# Design review: an antibody Fv against a PepSY domain-containing protein

The target was a PepSY domain-containing protein from Pseudomonadota, possibly a single domain of it.

Target sequence: MKPYQPVASHVRERLEIAALVAERLDLQWADEVSDQAYMARVEPREVVEQDGRVYLLARDAQGAELRIRLDLIRNLPMPVK

Starting design: VH: QVQLQESGPGLVKPSETLSLTCTVSGFNVSYYFGHWVRQAPGKGLEWLGVIIPSGATYYNTPFTSRLTISVDTSKNQFSLKLSSVTAADTAVYYCARSKSGVIDHWGQGTLVTVSS VL: EIVLTQSPDFQSVTPKEKVTITCRASQSVEKRLHWYQQKPDQSPKLLIKHASTLESGIPSRFSGSGSGTDFTLTINSLEAEDAATYYCQQIYELPFTFGQGTKLEIK

The predicted pose of the binder on its target:
């Protein structure tokens, strides 16, 4: 598991707003363990803290559930209309 | 067993501050979106604003200078203050929570009358 | 600000009839539109979320359809308990807005 680094509050707020308005986001993020990276359009659902780490719970276009560690997001969240 | 309950004075004088508290049970106020919505007698629903889990607030445009929404996590409450009230602020005030972009639970509402 | 216009403002209806209520948005809200029911002297209650998804515990006679700017709430066989005011709400952008309401009364 990659070392955890807390994120700035504005990153969390942006993701919470996306969940509030049911906004889809184009995200790029790294895997917690491997050297893999992912890029997908996701539907944010909530932001949670688990074992001292902050995660985005989201769904992909196929409805699969995703659990994305906030500090591993490579791009700043941007609005998707 | 999610419940929201509004409380506060039912009568407020013009120019004073309307202050309401939403006490919640069955969920933690710090993990959900807290909304305030009002309804003037015989009129429709008007969204006032929201407090999000991080503590940031967003208000409807006419209220940006008069409205404050806050949270007290130790009491599991969120609150509304509306300053400089007039008779036009007479309404039933609802607190509500949202999940995944949807308001799914509402308080019972409390009537606030602005009158001298 | 996104304006939601409902039609009709008021309708007197007979039990067992099909009732259709419309909501038109001033710009596209995609499917980020919800329907609420408010019975006299009660709080609003969620009926339909995301334009067409029935909320748990809501009778199947209620349905929603639409996307973009034009949305419809349908009651396929009206019951007396459905006498209420119905509101659409958009969550596409802040500030959130509601339609003006459609009041249904029983003949």
């Amino acid at each position: 598991m990659k070392p955890y680094q807390p994120v700035a509050s504005h990153v969390r707020e942006r993701l919470e707003i996306a969940a509030l308005v049911a906004e889809r986001l184009d995200l790029q993020w790294a895997d917690e363990v491997s050297d893999q990276a992912y890029m997908a359009r996701v539907e944010p659902r909530e932001v949670v803290e688990q074992d001292g780490r902050v995660y985005l719970l989201a769904r992909d276009a196929q409805g699969a559930e995703l659990r994305i560690r906030l500090d591993l997001i490579r791009n700043l969240p941007m609005p998707v209309k | 067993q999610v419940q929201l309950q509004e409380s506060g004075p039912g009568l407020v004088k013009p120019s004073e501050t309307l202050s309401l508290t939403c006490t919640v049970s069955g969920f933690n106020v710090s993990y959900y979106f807290g909304h305030w919505v009002r309804q003037a007698p015989g009129k429709g629903l008007e969204w006032l604003g929201v407090i999000i889990p991080s503590g940031a607030t967003y208000y409807n445009t006419p209220f940006t200078s008069r409205l404050t929404i806050s949270v007290d996590t130790s009491k599991n409450q969120f609150s509304l203050k509306l300053s400089s009230v007039t008779a036009a602020d007479t309404a039933v005030y609802y607190c509500a929570r949202s999940k995944s972009g949807v308001i799914d639970h509402w308080g019972q509402g409390t009537l606030v009358t602005v009158s001298s | 600000e996104i304006v939601l216009t409902q039609s009709p403002d008021f309708q007197s209806v007979t039990p067992k009839e099909k009732v259709t209520i419309t909501c038109r948005a001033s710009q596209s809200v995609e499917k980020r539109l919800h329907w609420y029911q408010q019975k006299p002297d009660q709080s609003p209650k969620l009926l339909i979320k995301h334009a067409s998804t029935l909320e748990s515990g809501i009778p199947s006679r209620f349905s929603g359809s639409g996307s973009g700017t034009d949305f419809t709430l349908t009651i396929n066989s009206l019951e007396a308990e459905d006498a209420a005011t119905y509101y659409c709400q958009q969550i596409y952008e802040l500030p959130f807005t509601f339609g003006q309401g459609t009041k249904l009364e029983i003949k």

All structures and binding changes here were predicted by computation, and none was measured. Residues are numbered sequentially along each chain, not by an antibody scheme.

The starting design sat along a target helix. Heavy-chain Phe33, Ile52, Pro53, Ser54 and Tyr58 covered target Glu13, Glu16, Ile17 and Leu20, while heavy-chain Gly101 met target Ala19. Light-chain Arg32, Ile91, Leu94 and Phe96 covered target Leu20 through Glu23, and light-chain Tyr92 reached target Lys81. Each variant was made from and compared with the reference, the best design so far, initially the starting design.

## Both chains along the helix

The first variant combined heavy-chain H35N and I52Y. His35 had grazed target Leu20, and Ile52 had rested against target Glu13 and Ile17. Set against this variant, the reference held a large predicted advantage. No reliable binding pose emerged, and neither substitution could be blamed individually.

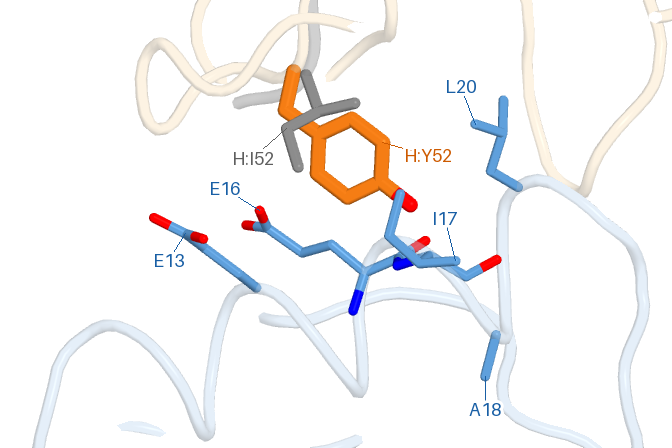
Heavy-chain I52Y is overlaid on the reference pose, with the old side chain gray, the new one orange, and target Glu13, Glu16, Ile17 and Leu20 blue. Only one of the repeated predictions is pictured each time, with dashes for its possible hydrogen bonds; the text goes by what most predictions agree on, which may be fewer bonds.

Light-chain L94F replaced a leucine that lay against target Leu20. In the computational screen, it was predicted to weaken binding. The variant could not be placed with confidence, though a rigid ring may have fitted this space poorly.

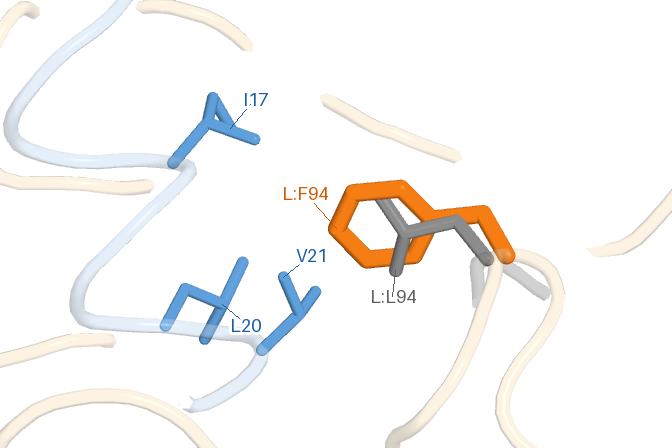
Light-chain L94F is overlaid on the reference pose beside target Ile17, Leu20 and Val21.

Light-chain R32M replaced an arginine that hydrogen-bonded to the backbone of target Val21 and Ala22 and leaned on Ala22 and Glu23. Predicted binding was greatly diminished in this mutant. Its pose was uncertain, but methionine's side chain cannot donate those hydrogen bonds, a plausible cause.

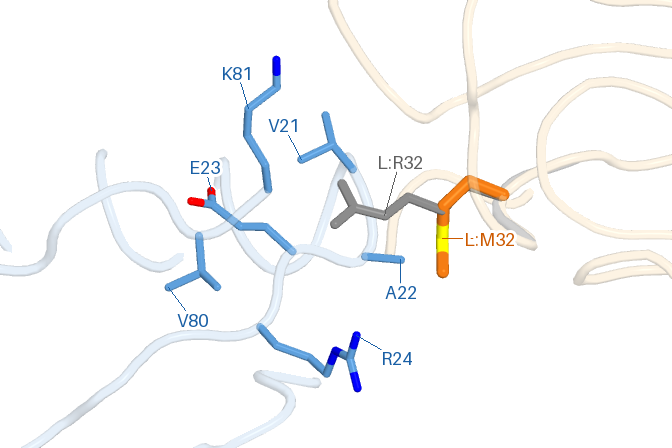
Light-chain R32M is overlaid on the reference pose near target Val21, Ala22, Glu23 and Arg24.

## CDR-H3 at target Ala19

Heavy-chain S100K changed a serine that brushed target Ala19 and Arg45. Compared with the reference, this binder showed a large loss of predicted affinity. No dependable pose was found. A long, positive side chain may have been crowded, or repelled by target Arg45.

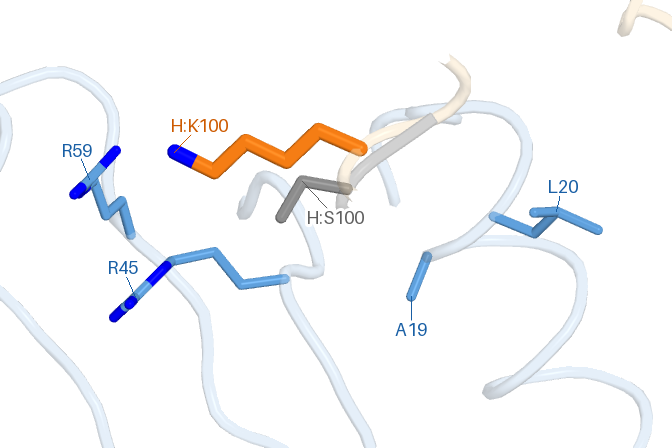
Heavy-chain S100K is shown with target Ala19, Leu20, Arg45 and Arg59.

Heavy-chain G101S changed a glycine whose backbone hydrogen-bonded to that of target Ala19. By the model's reckoning, the variant was a much stronger binder, and it became the reference. Ser101 kept the bond, heavy-chain Ser100 settled against target Ala19, and heavy-chain Ser54 reached target Arg12, while light-chain Ile91 eased off target Val21. Serine, being less flexible than glycine, may have steadied the loop.

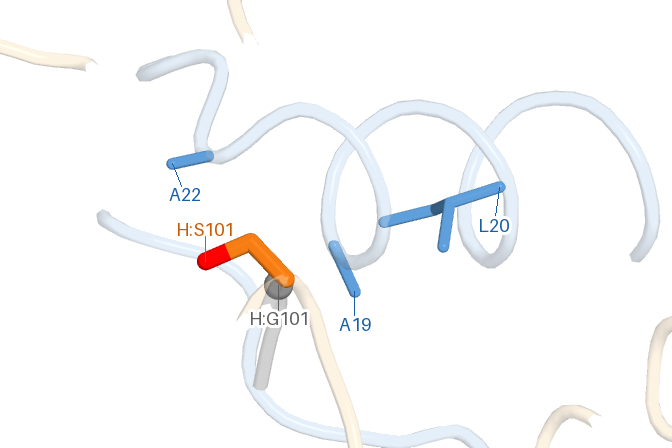
Heavy-chain G101S is shown with target Ala19, Leu20 and Ala22.

## Around target Leu20 and Val21

Light-chain E93K reversed the charge of a residue that only skimmed target Val21. Between variant and reference, the predicted advantage went to the reference. Lys93 skimmed the same residue, so the contacts did not explain the loss.

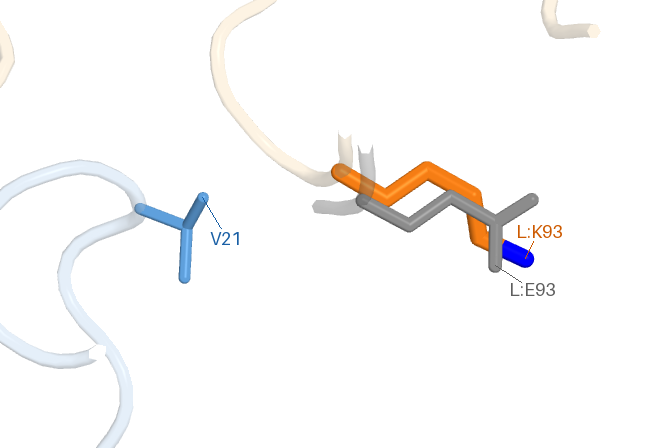
Light-chain E93K is shown beside target Val21.

Light-chain L94V shortened the leucine lying against target Leu20. The screen predicted that it would weaken binding sharply. No reliable pose resulted. Since phenylalanine had also fared worse, this position probably depended on leucine's reach and shape as well as its hydrophobicity.

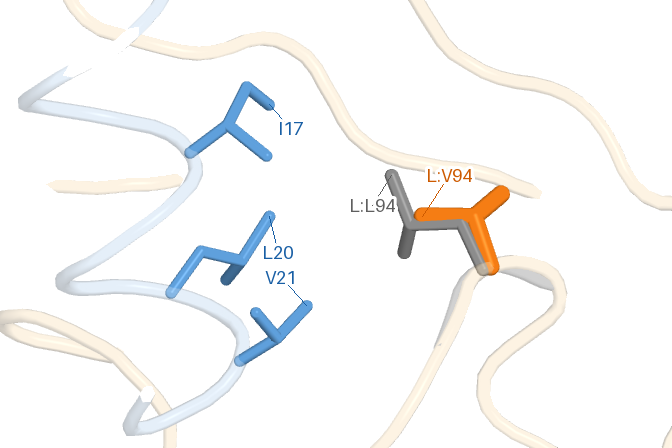
Light-chain L94V is overlaid on the reference pose beside target Ile17, Leu20 and Val21.

Heavy-chain F33K came with light-chain R32W. Phe33 had covered target Glu16 and Leu20, and Arg32 had held the backbone of target Val21 and Ala22. This mutant's modelled binding was greatly diminished, and its placement was uncertain. Either a charge beside target Leu20 or the loss of arginine's hydrogen bonds could have contributed.

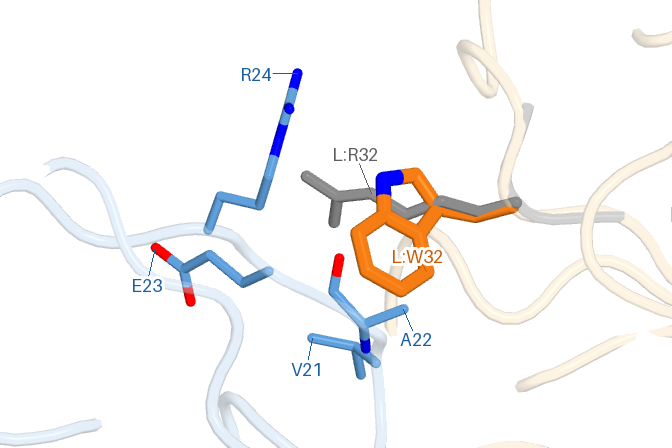
Light-chain R32W is overlaid on the reference pose near target Val21, Ala22, Glu23 and Arg24.

Light-chain Y92F removed the hydroxyl from a tyrosine that, in this reference, only grazed target Val21. The variant showed about the same predicted affinity as the reference and was not carried forward. Phe92 made the same faint contact, suggesting that the hydroxyl added little.

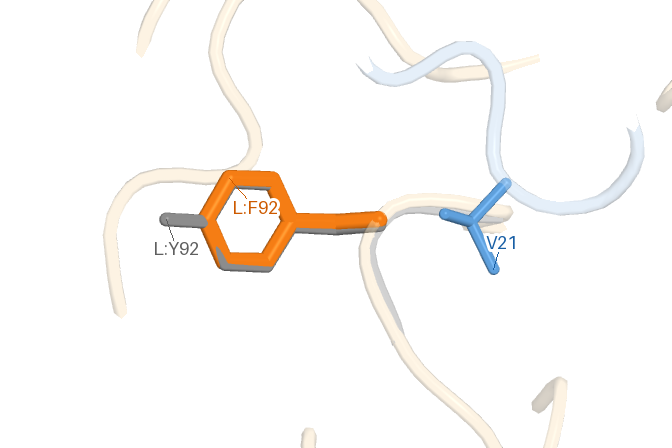
Light-chain Y92F is shown beside target Val21.

## CDR-H2 over target Glu16 and Ile17

Heavy-chain I52L moved the branch point of a side chain resting on target Ile17. The model rated this variant a stronger binder, and it became the reference. Leu52 touched both Glu16 and Ile17 of the target, so its shape probably followed the helix surface more closely.

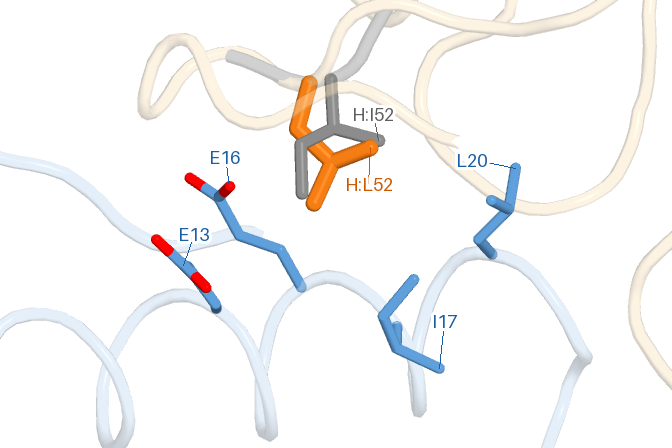
Heavy-chain I52L is shown with target Glu13, Glu16, Ile17 and Leu20.

Heavy-chain Y31S and Y58K were made together. Tyr31 had no steady target contact, whereas Tyr58 lay against target Ile17. The predicted advantage went to the variant, and both substitutions were carried forward. Ser31 brushed target Glu46, Lys58 kept the Ile17 contact, and light-chain Leu94 extended to target Val21. Lysine may have offered a hydrocarbon stem for packing and a charge suited to nearby target Glu13, but neither substitution was tested alone.

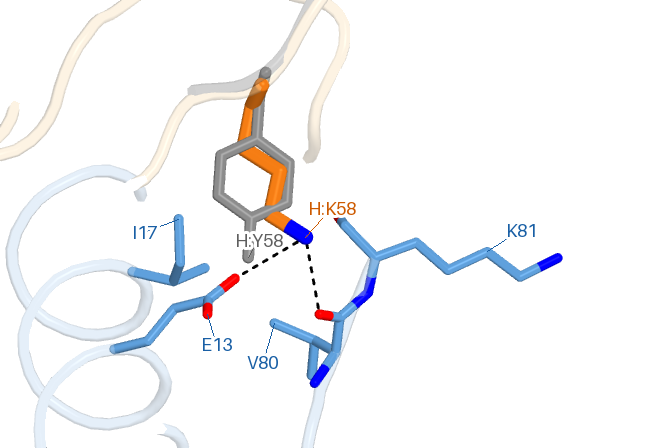
Heavy-chain Y58K is shown with target Glu13, Ile17, Val80 and Lys81.

Heavy-chain K58E was paired with light-chain Y92L. Lys58 had rested on target Ile17, and Tyr92 had grazed target Val21. In the screen, the pair was predicted to weaken binding. Both contacts persisted, and light-chain Phe96 reached target Val21. However, heavy-chain Ser100 and Ser101 lost their packing and hydrogen bond at target Ala19, and light-chain Arg32 left target Glu23 and sat near the like-charged Arg24. These shifts may explain the loss, though either substitution could have caused them.

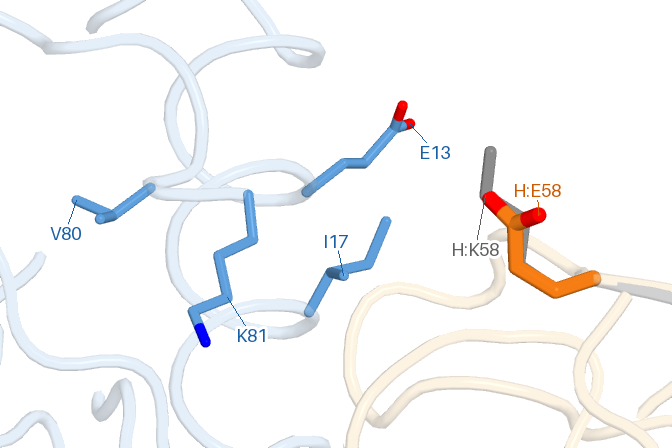
Heavy-chain K58E is shown with target Glu13, Ile17, Val80 and Lys81.

Heavy-chain S31T and L52F enlarged the serine brushing target Glu46 and the leucine covering target Glu16 and Ile17. Computed binding was diminished in this mutant. Thr31 still brushed Glu46 and Phe52 added target Leu20, but heavy-chain Lys58 came off target Ile17 and light-chain Leu94 off target Val21. The ring may have displaced other contacts, although its effect was not isolated.

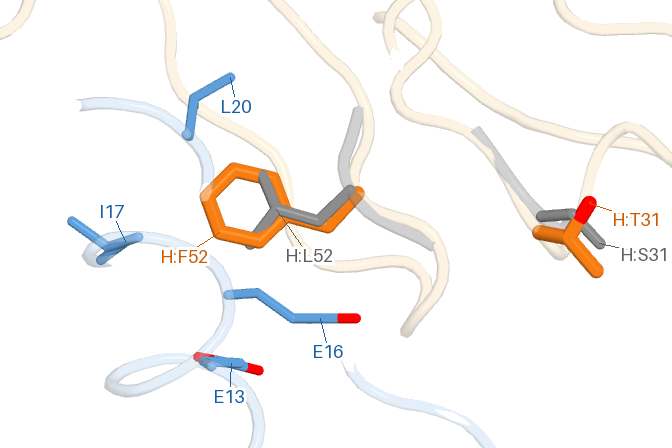
Heavy-chain L52F and S31T are shown with target Glu13, Glu16, Ile17 and Leu20.

## The aromatic rings at target Leu20

Light-chain F96L replaced a ring pressed against target Leu20. Relative to the reference, the binder carrying it lost predicted affinity. Leu96 made no steady target contact and was probably too short to bridge the gap.

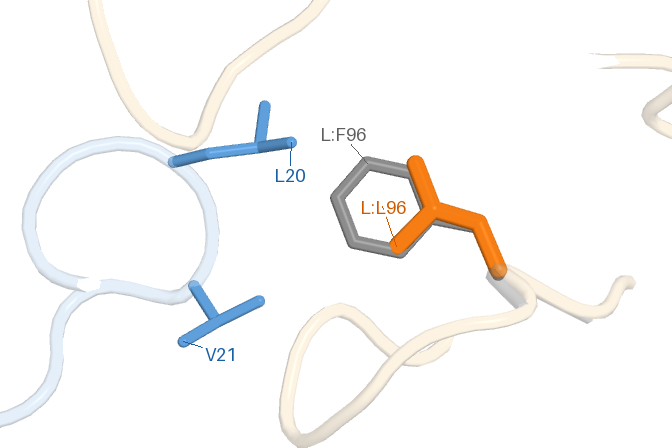
Light-chain F96L is shown with target Leu20 and Val21.

Heavy-chain F33P replaced the ring covering target Glu16 and Leu20. By the model's reckoning, the variant bound about as well as the reference, which was retained. Pro33 kept only Leu20, and heavy-chain Leu52, Pro53 and Lys99 lost packing against target Ile17, Glu16 and Glu46, respectively. New hydrogen bonds from heavy-chain Ser100 to target Glu46, and contact between light-chain Phe96 and target Val21, may have compensated.

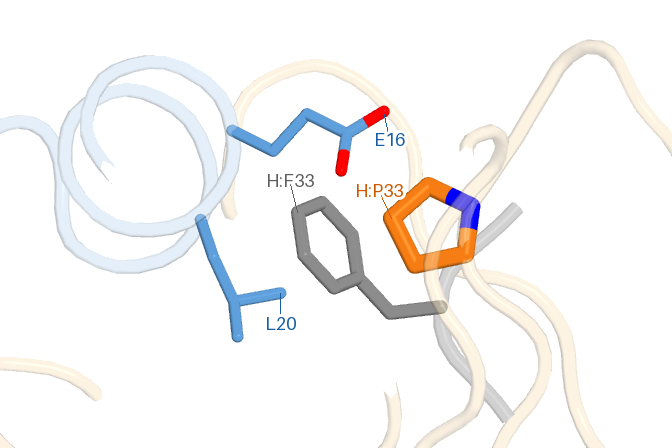
Heavy-chain F33P is shown with target Glu16 and Leu20.

## The whole interface

The best design carried heavy-chain Y31S, I52L, Y58K and G101S, with the light chain unchanged. It was predicted to bind far better than the start, and its interface was modelled with confidence.

Final design: VH: QVQLQESGPGLVKPSETLSLTCTVSGFNVSSYFGHWVRQAPGKGLEWLGVILPSGATKYNTPFTSRLTISVDTSKNQFSLKLSSVTAADTAVYYCARSKSSVIDHWGQGTLVTVSS VL: EIVLTQSPDFQSVTPKEKVTITCRASQSVEKRLHWYQQKPDQSPKLLIKHASTLESGIPSRFSGSGSGTDFTLTINSLEAEDAATYYCQQIYELPFTFGQGTKLEIK

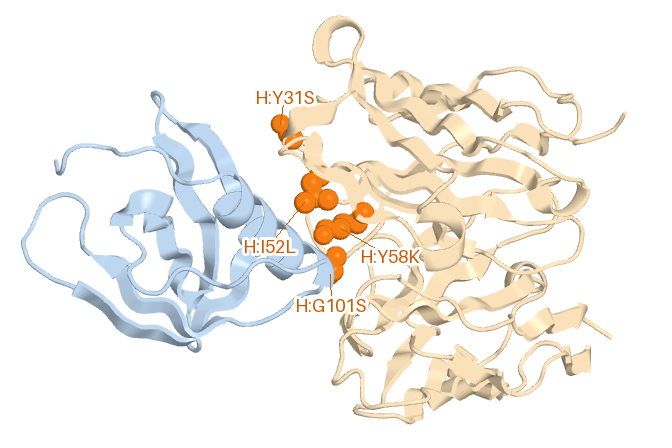
The final complex is shown with the target pale blue, the binder pale orange, and side chains that differ from the start as orange spheres.

The predictions favored closely fitted hydrophobic side chains over target Ile17, Leu20 and Val21: leucine at heavy-chain 52 and light-chain 94, and phenylalanine at light-chain 96. They also favored hydrogen bonds to the target backbone from light-chain Arg32 and heavy-chain Ser101, with a small serine at heavy-chain 100. Heavy-chain Ser31 and Lys58 were favored as a pair. Heavy-chain Ser54 hydrogen-bonded to target Glu16 and heavy-chain Lys99 formed a salt bridge with target Glu46, though neither was varied. Heavy-chain 33 tolerated proline, and light-chain 92 tolerated phenylalanine.

The predictions argued against replacing light-chain Arg32, resizing light-chain Leu94, shrinking light-chain Phe96, or placing lysine at heavy-chain 100 or light-chain 93. Aromatic residues at heavy-chain 52 and glutamate at heavy-chain 58 also looked unfavorable, but were tested only alongside other substitutions.